Designing a minibinder for an Aphidius gifuensis odorant-binding protein

A protein surface that mixes oily side chains with charged ones poses a chemical problem: a binder has to shield the oily groups from water without burying a charge that has no partner. The mostly helical site considered here, on an odorant-binding protein from Aphidius gifuensis, is such a surface.

The target sequence is: MQNLHDALIKNSMKLSEIRVKFLLNLENNFNNVTEKISTQNNYNGKNKTYDRCTNSALKRIFKIYSHIRNETRQVFNSKINEIEDILSLEFQMSNKQLLKFHPEMKKCTGEENRGTLSCIFYQTSVAKSNIKETIEDINDVNSLGNELSKQLEDSNVEHLKEFYHSSSIITDGIELCLKEKKSSGNRH

The starting binder, 67 residues long, is: DLLEEVEGMSPKEAAVYISYRVIKQLYDIVLNGSGGDSEEEVDAIIERQQELLEELMEEEDDDEDDD

Predicted starting complex, target first:
């Protein structure tokens, strides 16, 4: 069985691996889109209108990329914080329980011998129950970690879809940008 | 060394101190130790500690006989 600290580290590392995989996938999608646009620009040569429209699209795609990185970072940090909050709470509770346990045990010496043993056994039984609850919470941390990992993965999938959809709209808009520039030029 | 830590204590004081040290060690293992104890191991450790305390306090009672 894992201790509480190891269980939280294991689950935090799992979330971090999910984040790293997402960031690599997002960056790959960003690079594919920007390379496609750059290849199209090179094909059209020295067209100033095409250069302006593609540069505008590249700036907008970068803004969406940066936005998604920031939003998904906030989601990731929220999941990490949920796990870390359990560790902090369990350590605080355990410290309070131990600090209370010691003076309650010292009071046991004020009893006759039979009373001292009964006092010690009662206080030890309370401490045992508290320790067993902490062990059960360690098992719950793994279940929570799995749930948070699924939530992070689902959020990452939705943000990848958002990037693909937004970048496709911006890329398709290059043609519209070109038509608008031609129309504006004819009005003069 | 636990035996050195209880030198000069009465049996009652030693019993309280030993019990505190066992519980403190269990908390440390569960929270930070390598390879935490199962609930069964916690039960076994505390049962053995209680058996030891019963022997310790019974030996004190026997030493109080008027020989």
């Amino acid at each position: 069985m894992q201790n509480l600290h190891d269980a939280l580290i294991k689950n935090s590392m799992k979330l971090s691996e999910i984040r790293v995989k997402f960031l690599l996938n997002l960056e790959n999608n960003f690079n594919n889109v920007t390379e496609k646009i750059s290849t199209q620009n090179n094909y059209n040569g020295k067209n100033k209108t095409y250069d302006r429209c593609t540069n505008s699209a590249l700036k907008r795609i970068f803004k969406i990329y940066s936005h998604i990185r920031n939003e998904t970072r906030q989601v990731f940090n929220s999941k990490i914080n949920e796990i870390e909050d359990i560790l902090s709470l369990e350590f605080q509770m355990s410290n309070k329980q131990l600090l209370k346990f010691h003076p309650e045990m010292k009071k046991c010496t004020g009893e006759e011998n039979r009373g001292t043993l009964s006092c010690i056994f009662y206080q030890t039984s309370v401490a045992k129950s508290n320790i067993k609850e902490t062990i059960e919470d360690i098992n719950d941390v793994n279940s929570l970690g799995n749930e948070l990992s699924k939530q992070l993965e689902d959020s990452n999938v939705e943000h990848l879809k958002e990037f693909y959809h937004s970048s496709s709209i911006i890329t398709d808009g290059i043609e519209l940008c070109l038509k608008e520039k031609k129309s504006s030029g004819n009005r003069h | 060394d636990l035996l050195e830590e209880v030198e000069g204590m009465s049996p009652k004081e030693a019993a309280v101190y030993i019990s505190y040290r066992v519980i403190k060690q269990l908390y440390d293992i569960v929270l930070n130790g390598s390879g935490g104890d199962s609930e069964e191991e916690v039960d076994a450790i505390i049962e053995r500690q209680q058996e030891l305390l019963e022997e310790l306090m019974e030996e004190e009672d026997d030493d109080e006989d008027d020989d």

Every structure and outcome below is computed from a structural model, so the effects are plausible but have not been measured. Each candidate applies changes chosen by a script to the reference, meaning the best design so far, and is compared with it. Residues belong to the binder unless identified as the target's.

What happens with S19P, Y20N, Q50K and D66A? Together they are predicted to diminish binding. In the binder's second helix, Y20 lies against target L98, F101 and H102. The smaller asparagine hydrogen-bonds to that histidine but no longer reaches the leucine. P19 adds packing, yet proline cannot donate a backbone hydrogen bond and may distort the helix, which could explain why K12 loses several contacts. Position 50 still touches target F121, and position 66 stays free of the target.

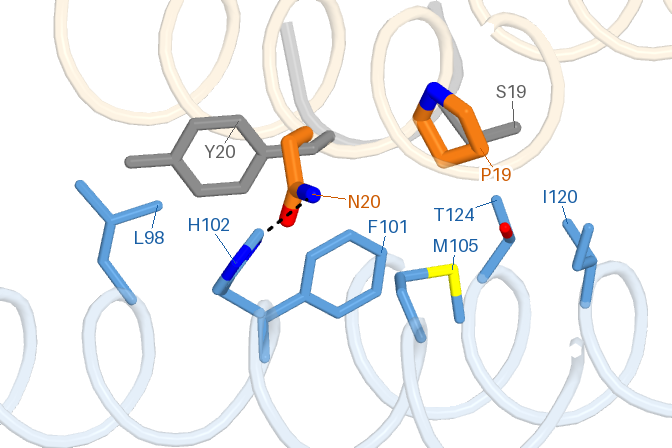
Y20N and S19P near target L98, F101, H102 and M105, with old side chains in gray, new ones in orange and target residues in blue. These views use one predicted model apiece and draw its polar contacts as dashes; the text follows the consensus of the predictions, so the two can differ.

How do V16A, I29F, E39R and E60N fare? Predicted binding is about the same, and the reference stays. A16 keeps target M105 but lets go of target T109 and I120, while R39, in the third helix, leaves target K132 and I135. N60 picks up target R114, and position 29 remains marginal. New packing by S19 and Y20 on target M105 may offset the lost contacts.

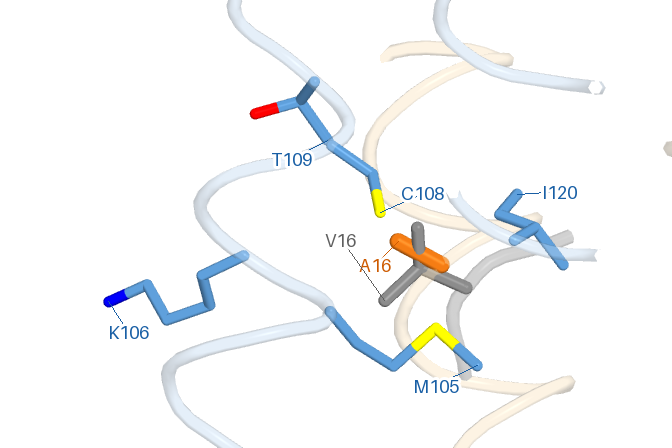
V16A beside target M105, T109 and I120.

What comes of V16N, Y27F, L31E and E39K? The result is a large predicted loss. The model cannot place this binder reliably, so only the old contacts offer clues. V16 and L31 occupy largely nonpolar spots, the latter beside target L4 and F91, where polar replacements would probably be costly to bury. Phenylalanine at 27 also lacks the hydroxyl that can hydrogen-bond to target Q97, and K39 puts a positive charge where E39 meets target K132.

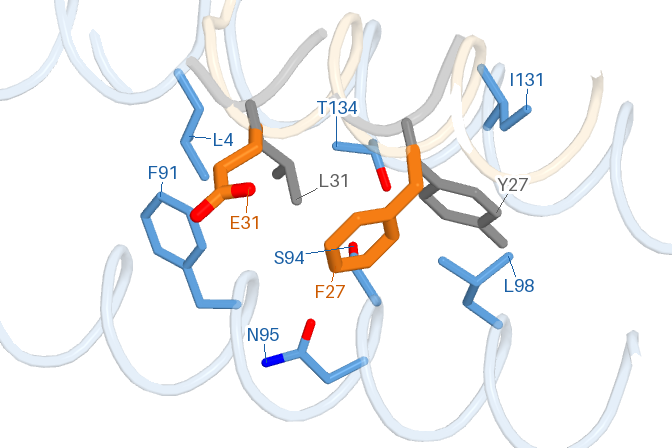
Y27F and L31E overlaid on the reference pose, near target L4, F91, S94 and L98.

Do S34T, G36P, Q50G and M57R make a difference? They leave predicted binding essentially level and are not kept. Loop positions 34 and 36 only graze the target's amino terminus to begin with. G50 gives up target F121, and R57 retains target L117 while losing target N113 and T116. These third-helix contacts appear to have some slack.

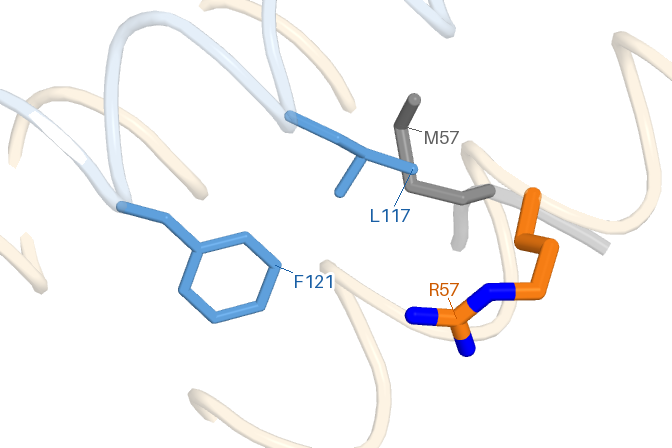
M57R near target L117 and F121, with the old binder overlaid on the new pose.

What is the effect of K24E and L31F? The pair is predicted to boost binding and becomes the reference. E24 rests on target L98, as the lysine does. F31 keeps target F91 and S94, though in this model it loses the leucine's contact with target L4 and its backbone hydrogen bond to target H5. Nearby, Y20 gains a hydrogen bond to the backbone of target L98. An aromatic ring may suit target F91, and an acid may suit this lysine-rich face, but neither change is tested alone.

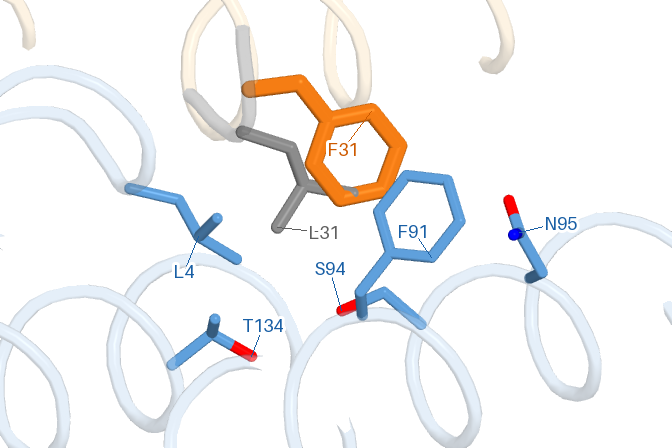
L31F among target L4, F91 and S94.

Where do K12H, Y27S, D43T and E60R lead? They are predicted to diminish binding sharply, and no dependable arrangement of the complex emerges. In the reference, Y27 spreads across target L98, F101 and I131 and hydrogen-bonds to target Q97, a span serine cannot cover. K12 bonds to the backbone of target T109 and E111, D43 pairs with target K128, and E60 bonds to target N113. Disturbing all of these at once probably removes too much support.

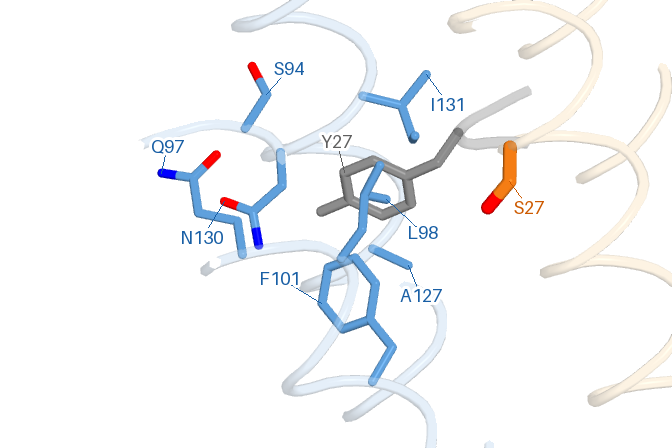
Y27S with target Q97, L98, F101 and I131.

What about K12M, A15L, L26V and I29V? A large predicted loss follows, with the binder's placement left uncertain. Methionine lacks the amino group that K12 offers to the backbone of target T109 and E111. The valines, one replacing a leucine that touches target I131, favor a helix less than leucine does, and L15 adds bulk near target I120. Any of these could contribute.

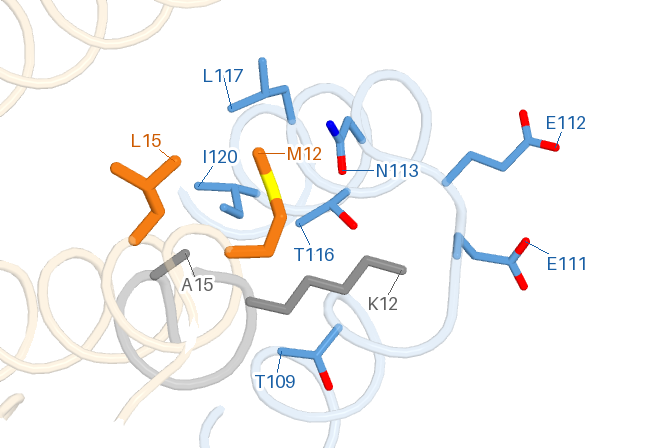
K12M and A15L near target T109, E111, N113 and I120.

How does the design respond to V16T, Y27H, G35S and E60I? Predicted binding falls steeply, and the model settles on no trustworthy complex. Threonine brings a hydroxyl to where V16 meets target M105, histidine is smaller and more polar than Y27, and isoleucine cannot reproduce the hydrogen bond from E60 to target N113. G35 hardly meets the target, making it a less obvious cause.

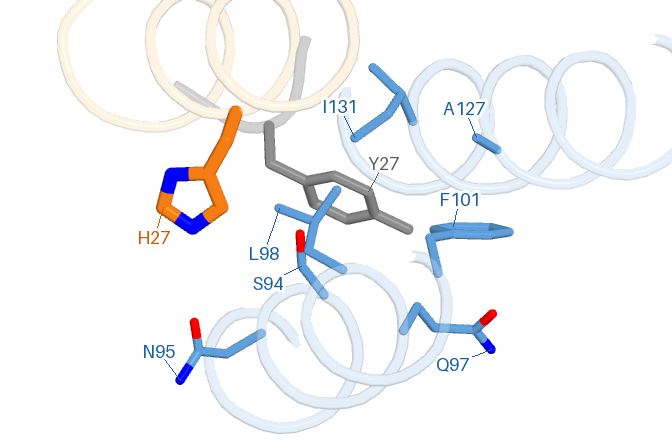
Y27H beside target S94, Q97, L98 and I131.

What do Y20E, L26A, S38P and Q50I bring? They bring a predicted gain, and all four pass into the reference. E20 gives up target L98 but forms a salt bridge with target K106 and a hydrogen bond with target H102, while lying against target F101 and M105. E24 now bonds to the same histidine. Since the earlier N20 also bonds to it, the salt bridge may be what sets glutamate apart, though accompanying changes cloud that comparison.

P38 sits at the start of the third helix, where proline is usually comfortable, and extends this position's contact from target M1 to target Q2 and I135 as well. A26 largely withdraws from target I131, and I50 stays on target F121.

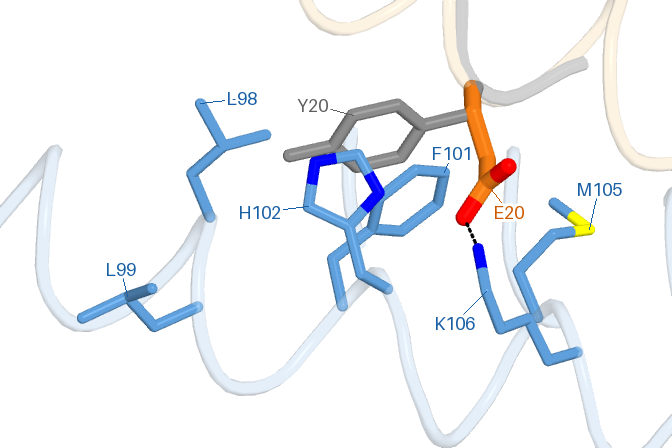
Y20E with target F101, H102, M105 and K106.

What follows from V16F and I46E? These changes are predicted to diminish binding greatly, which the contacts do not readily explain. F16 touches the same target residues as valine, and E46 even adds a salt bridge to target K128. However, E20 loses its packing against target H102 and K106, so the bulky ring may be crowding its neighbors.

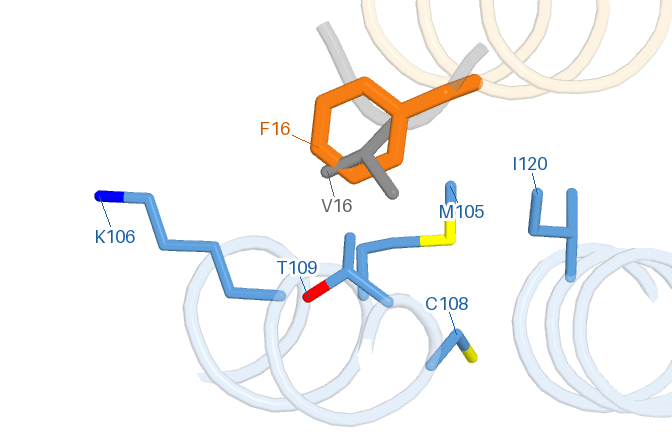
V16F among target M105, K106, T109 and I120.

How do I23Q and L53N turn out? The predicted loss is large, and the binder shifts on the target. I23 covers target F101 and A127, whereas Q23 moves to target L98 and L99 and bonds to the backbone of target F101 and H102. N53 leaves target L117 and bonds to target T124, while K12 loses its hold on target E111. The new hydrogen bonds seem a poor trade for hydrophobic packing.

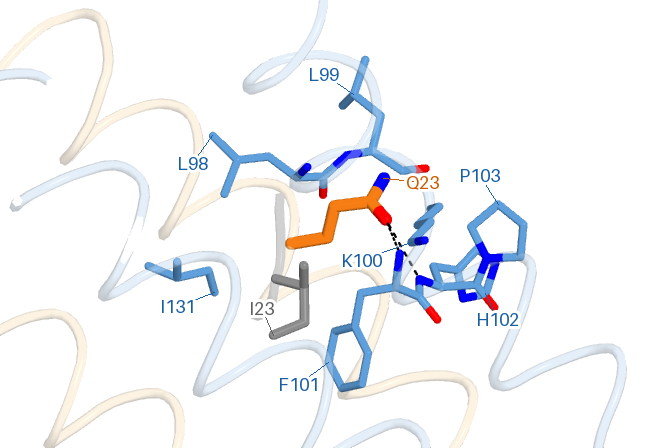
I23Q near target L98, L99, F101 and H102.

What results from E20W, N32T, P38I and E60Y? This candidate suffers a heavy predicted loss. W20 reaches target L98, much as the original tyrosine does, but forfeits the salt bridge to target K106 and the hydrogen bond to target H102. T32 loses the backbone hydrogen bond to target N3, and Y60 leaves target N113. Because I38 retains the proline's contacts, the missing polar links are the likelier explanation.

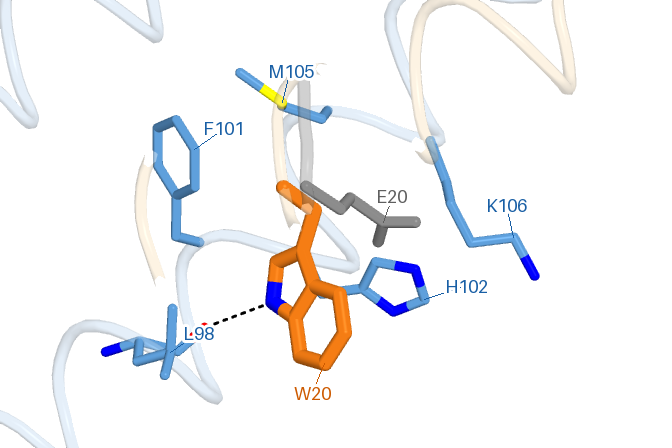
E20W beside target L98, H102 and K106.

Do R21E and L53V alter anything? The prediction is roughly neutral, so the reference stands. R21 only brushes target H102, and E21 makes no lasting contact. V53 keeps target I120 while giving up target L117 and F121, suggesting that a smaller hydrophobic residue can suffice here.

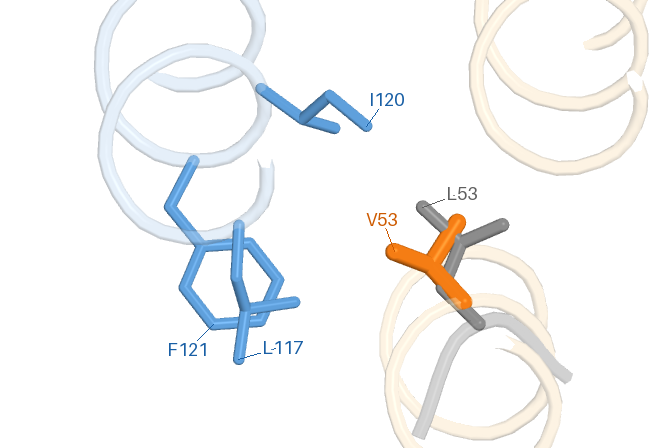
L53V with target L117, I120 and F121.

What do A15L, Y27N, F31L and E39D do? They are predicted to diminish binding. N27 hydrogen-bonds to target S94 but lacks the tyrosine's packing on target L98 and I131 and its bond to target Q97. L31 keeps the phenylalanine's contacts, D39 preserves the salt bridge to target K132, and L15 gains packing on target I120. Removal of the ring at 27 is therefore the leading suspect.

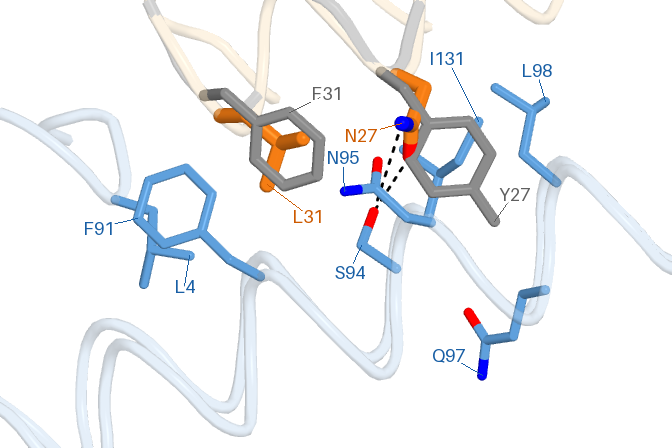
F31L and Y27N near target F91, S94, Q97, L98 and I131.

How do V16E, E24D, N32K and E54L compare with the reference? They produce a large predicted loss. E16 gains a salt bridge to target K106 and a hydrogen bond to target T109, but abandons target M105 and I120 and may compete with E20 for the lysine. K32 loses the backbone bond to target N3, and F31 its bond to target H5. D24 still bonds to target H102, though it leaves target L98, and L54 stays on target F121.

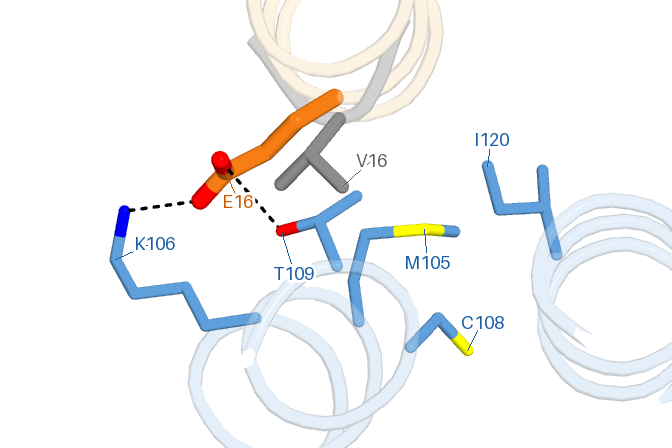
V16E among target M105, K106, T109 and I120.

What is the outcome of N32L and P38D? They are predicted to diminish binding severely. L32 touches target Q2 instead of bonding to target N3. D38 bonds to that asparagine but loses the proline's packing on target M1, Q2 and I135. The backbone hydrogen bonds from V30 and F31 to target L4 and H5 also disappear, suggesting that the grip on the target's amino terminus loosens.

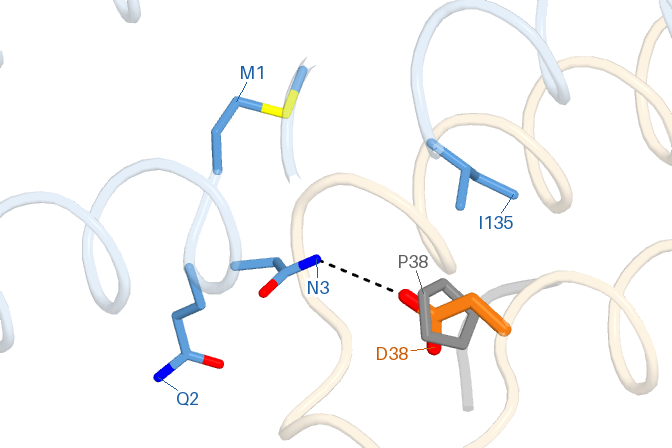
P38D with target M1, Q2, N3 and I135.

Which design is best overall? It carries K24E and L31F together with Y20E, L26A, S38P and Q50I. It shows a large predicted gain over the start, and its interface is modelled with confidence, including restored contacts from F31 to target L4 and H5.

Its sequence is: DLLEEVEGMSPKEAAVYISERVIEQAYDIVFNGSGGDPEEEVDAIIERQIELLEELMEEEDDDEDDD

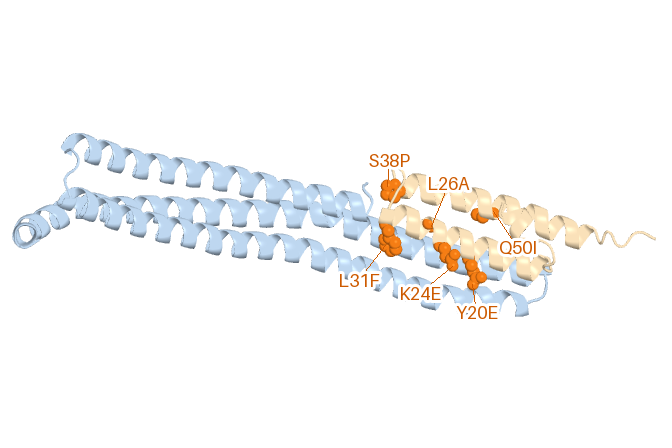
The whole final complex, with the target in pale blue, the binder in pale orange and side chains that differ from the start as orange spheres.

What does this target want from a binder? Since changes always come in groups, the preferences at each position are inferences. Along the second helix, the predictions favor a small nonpolar residue at 16 against target M105, a hydrophobic one at 23 against target F101, tyrosine at 27 reaching target Q97, L98 and I131, and a hydrophobic, perhaps aromatic, residue at 31 beside target F91. Around these they favor lysine at 12, glutamates at 20 and 24 near target H102 and K106, and intact backbone hydrogen bonds from positions 30 to 32, with asparagine at 32.

On the third helix, the favored design has proline at 38, acids facing target K128 and K132, and a nonpolar residue at 53, while positions 39, 50 and 57 appear more forgiving. The predictions argue against polar or bulky residues at 16, polar ones at 23 and 31, proline within the second helix, and replacing Y27 or N32. They also warn against giving up hydrophobic packing merely to add a hydrogen bond or salt bridge.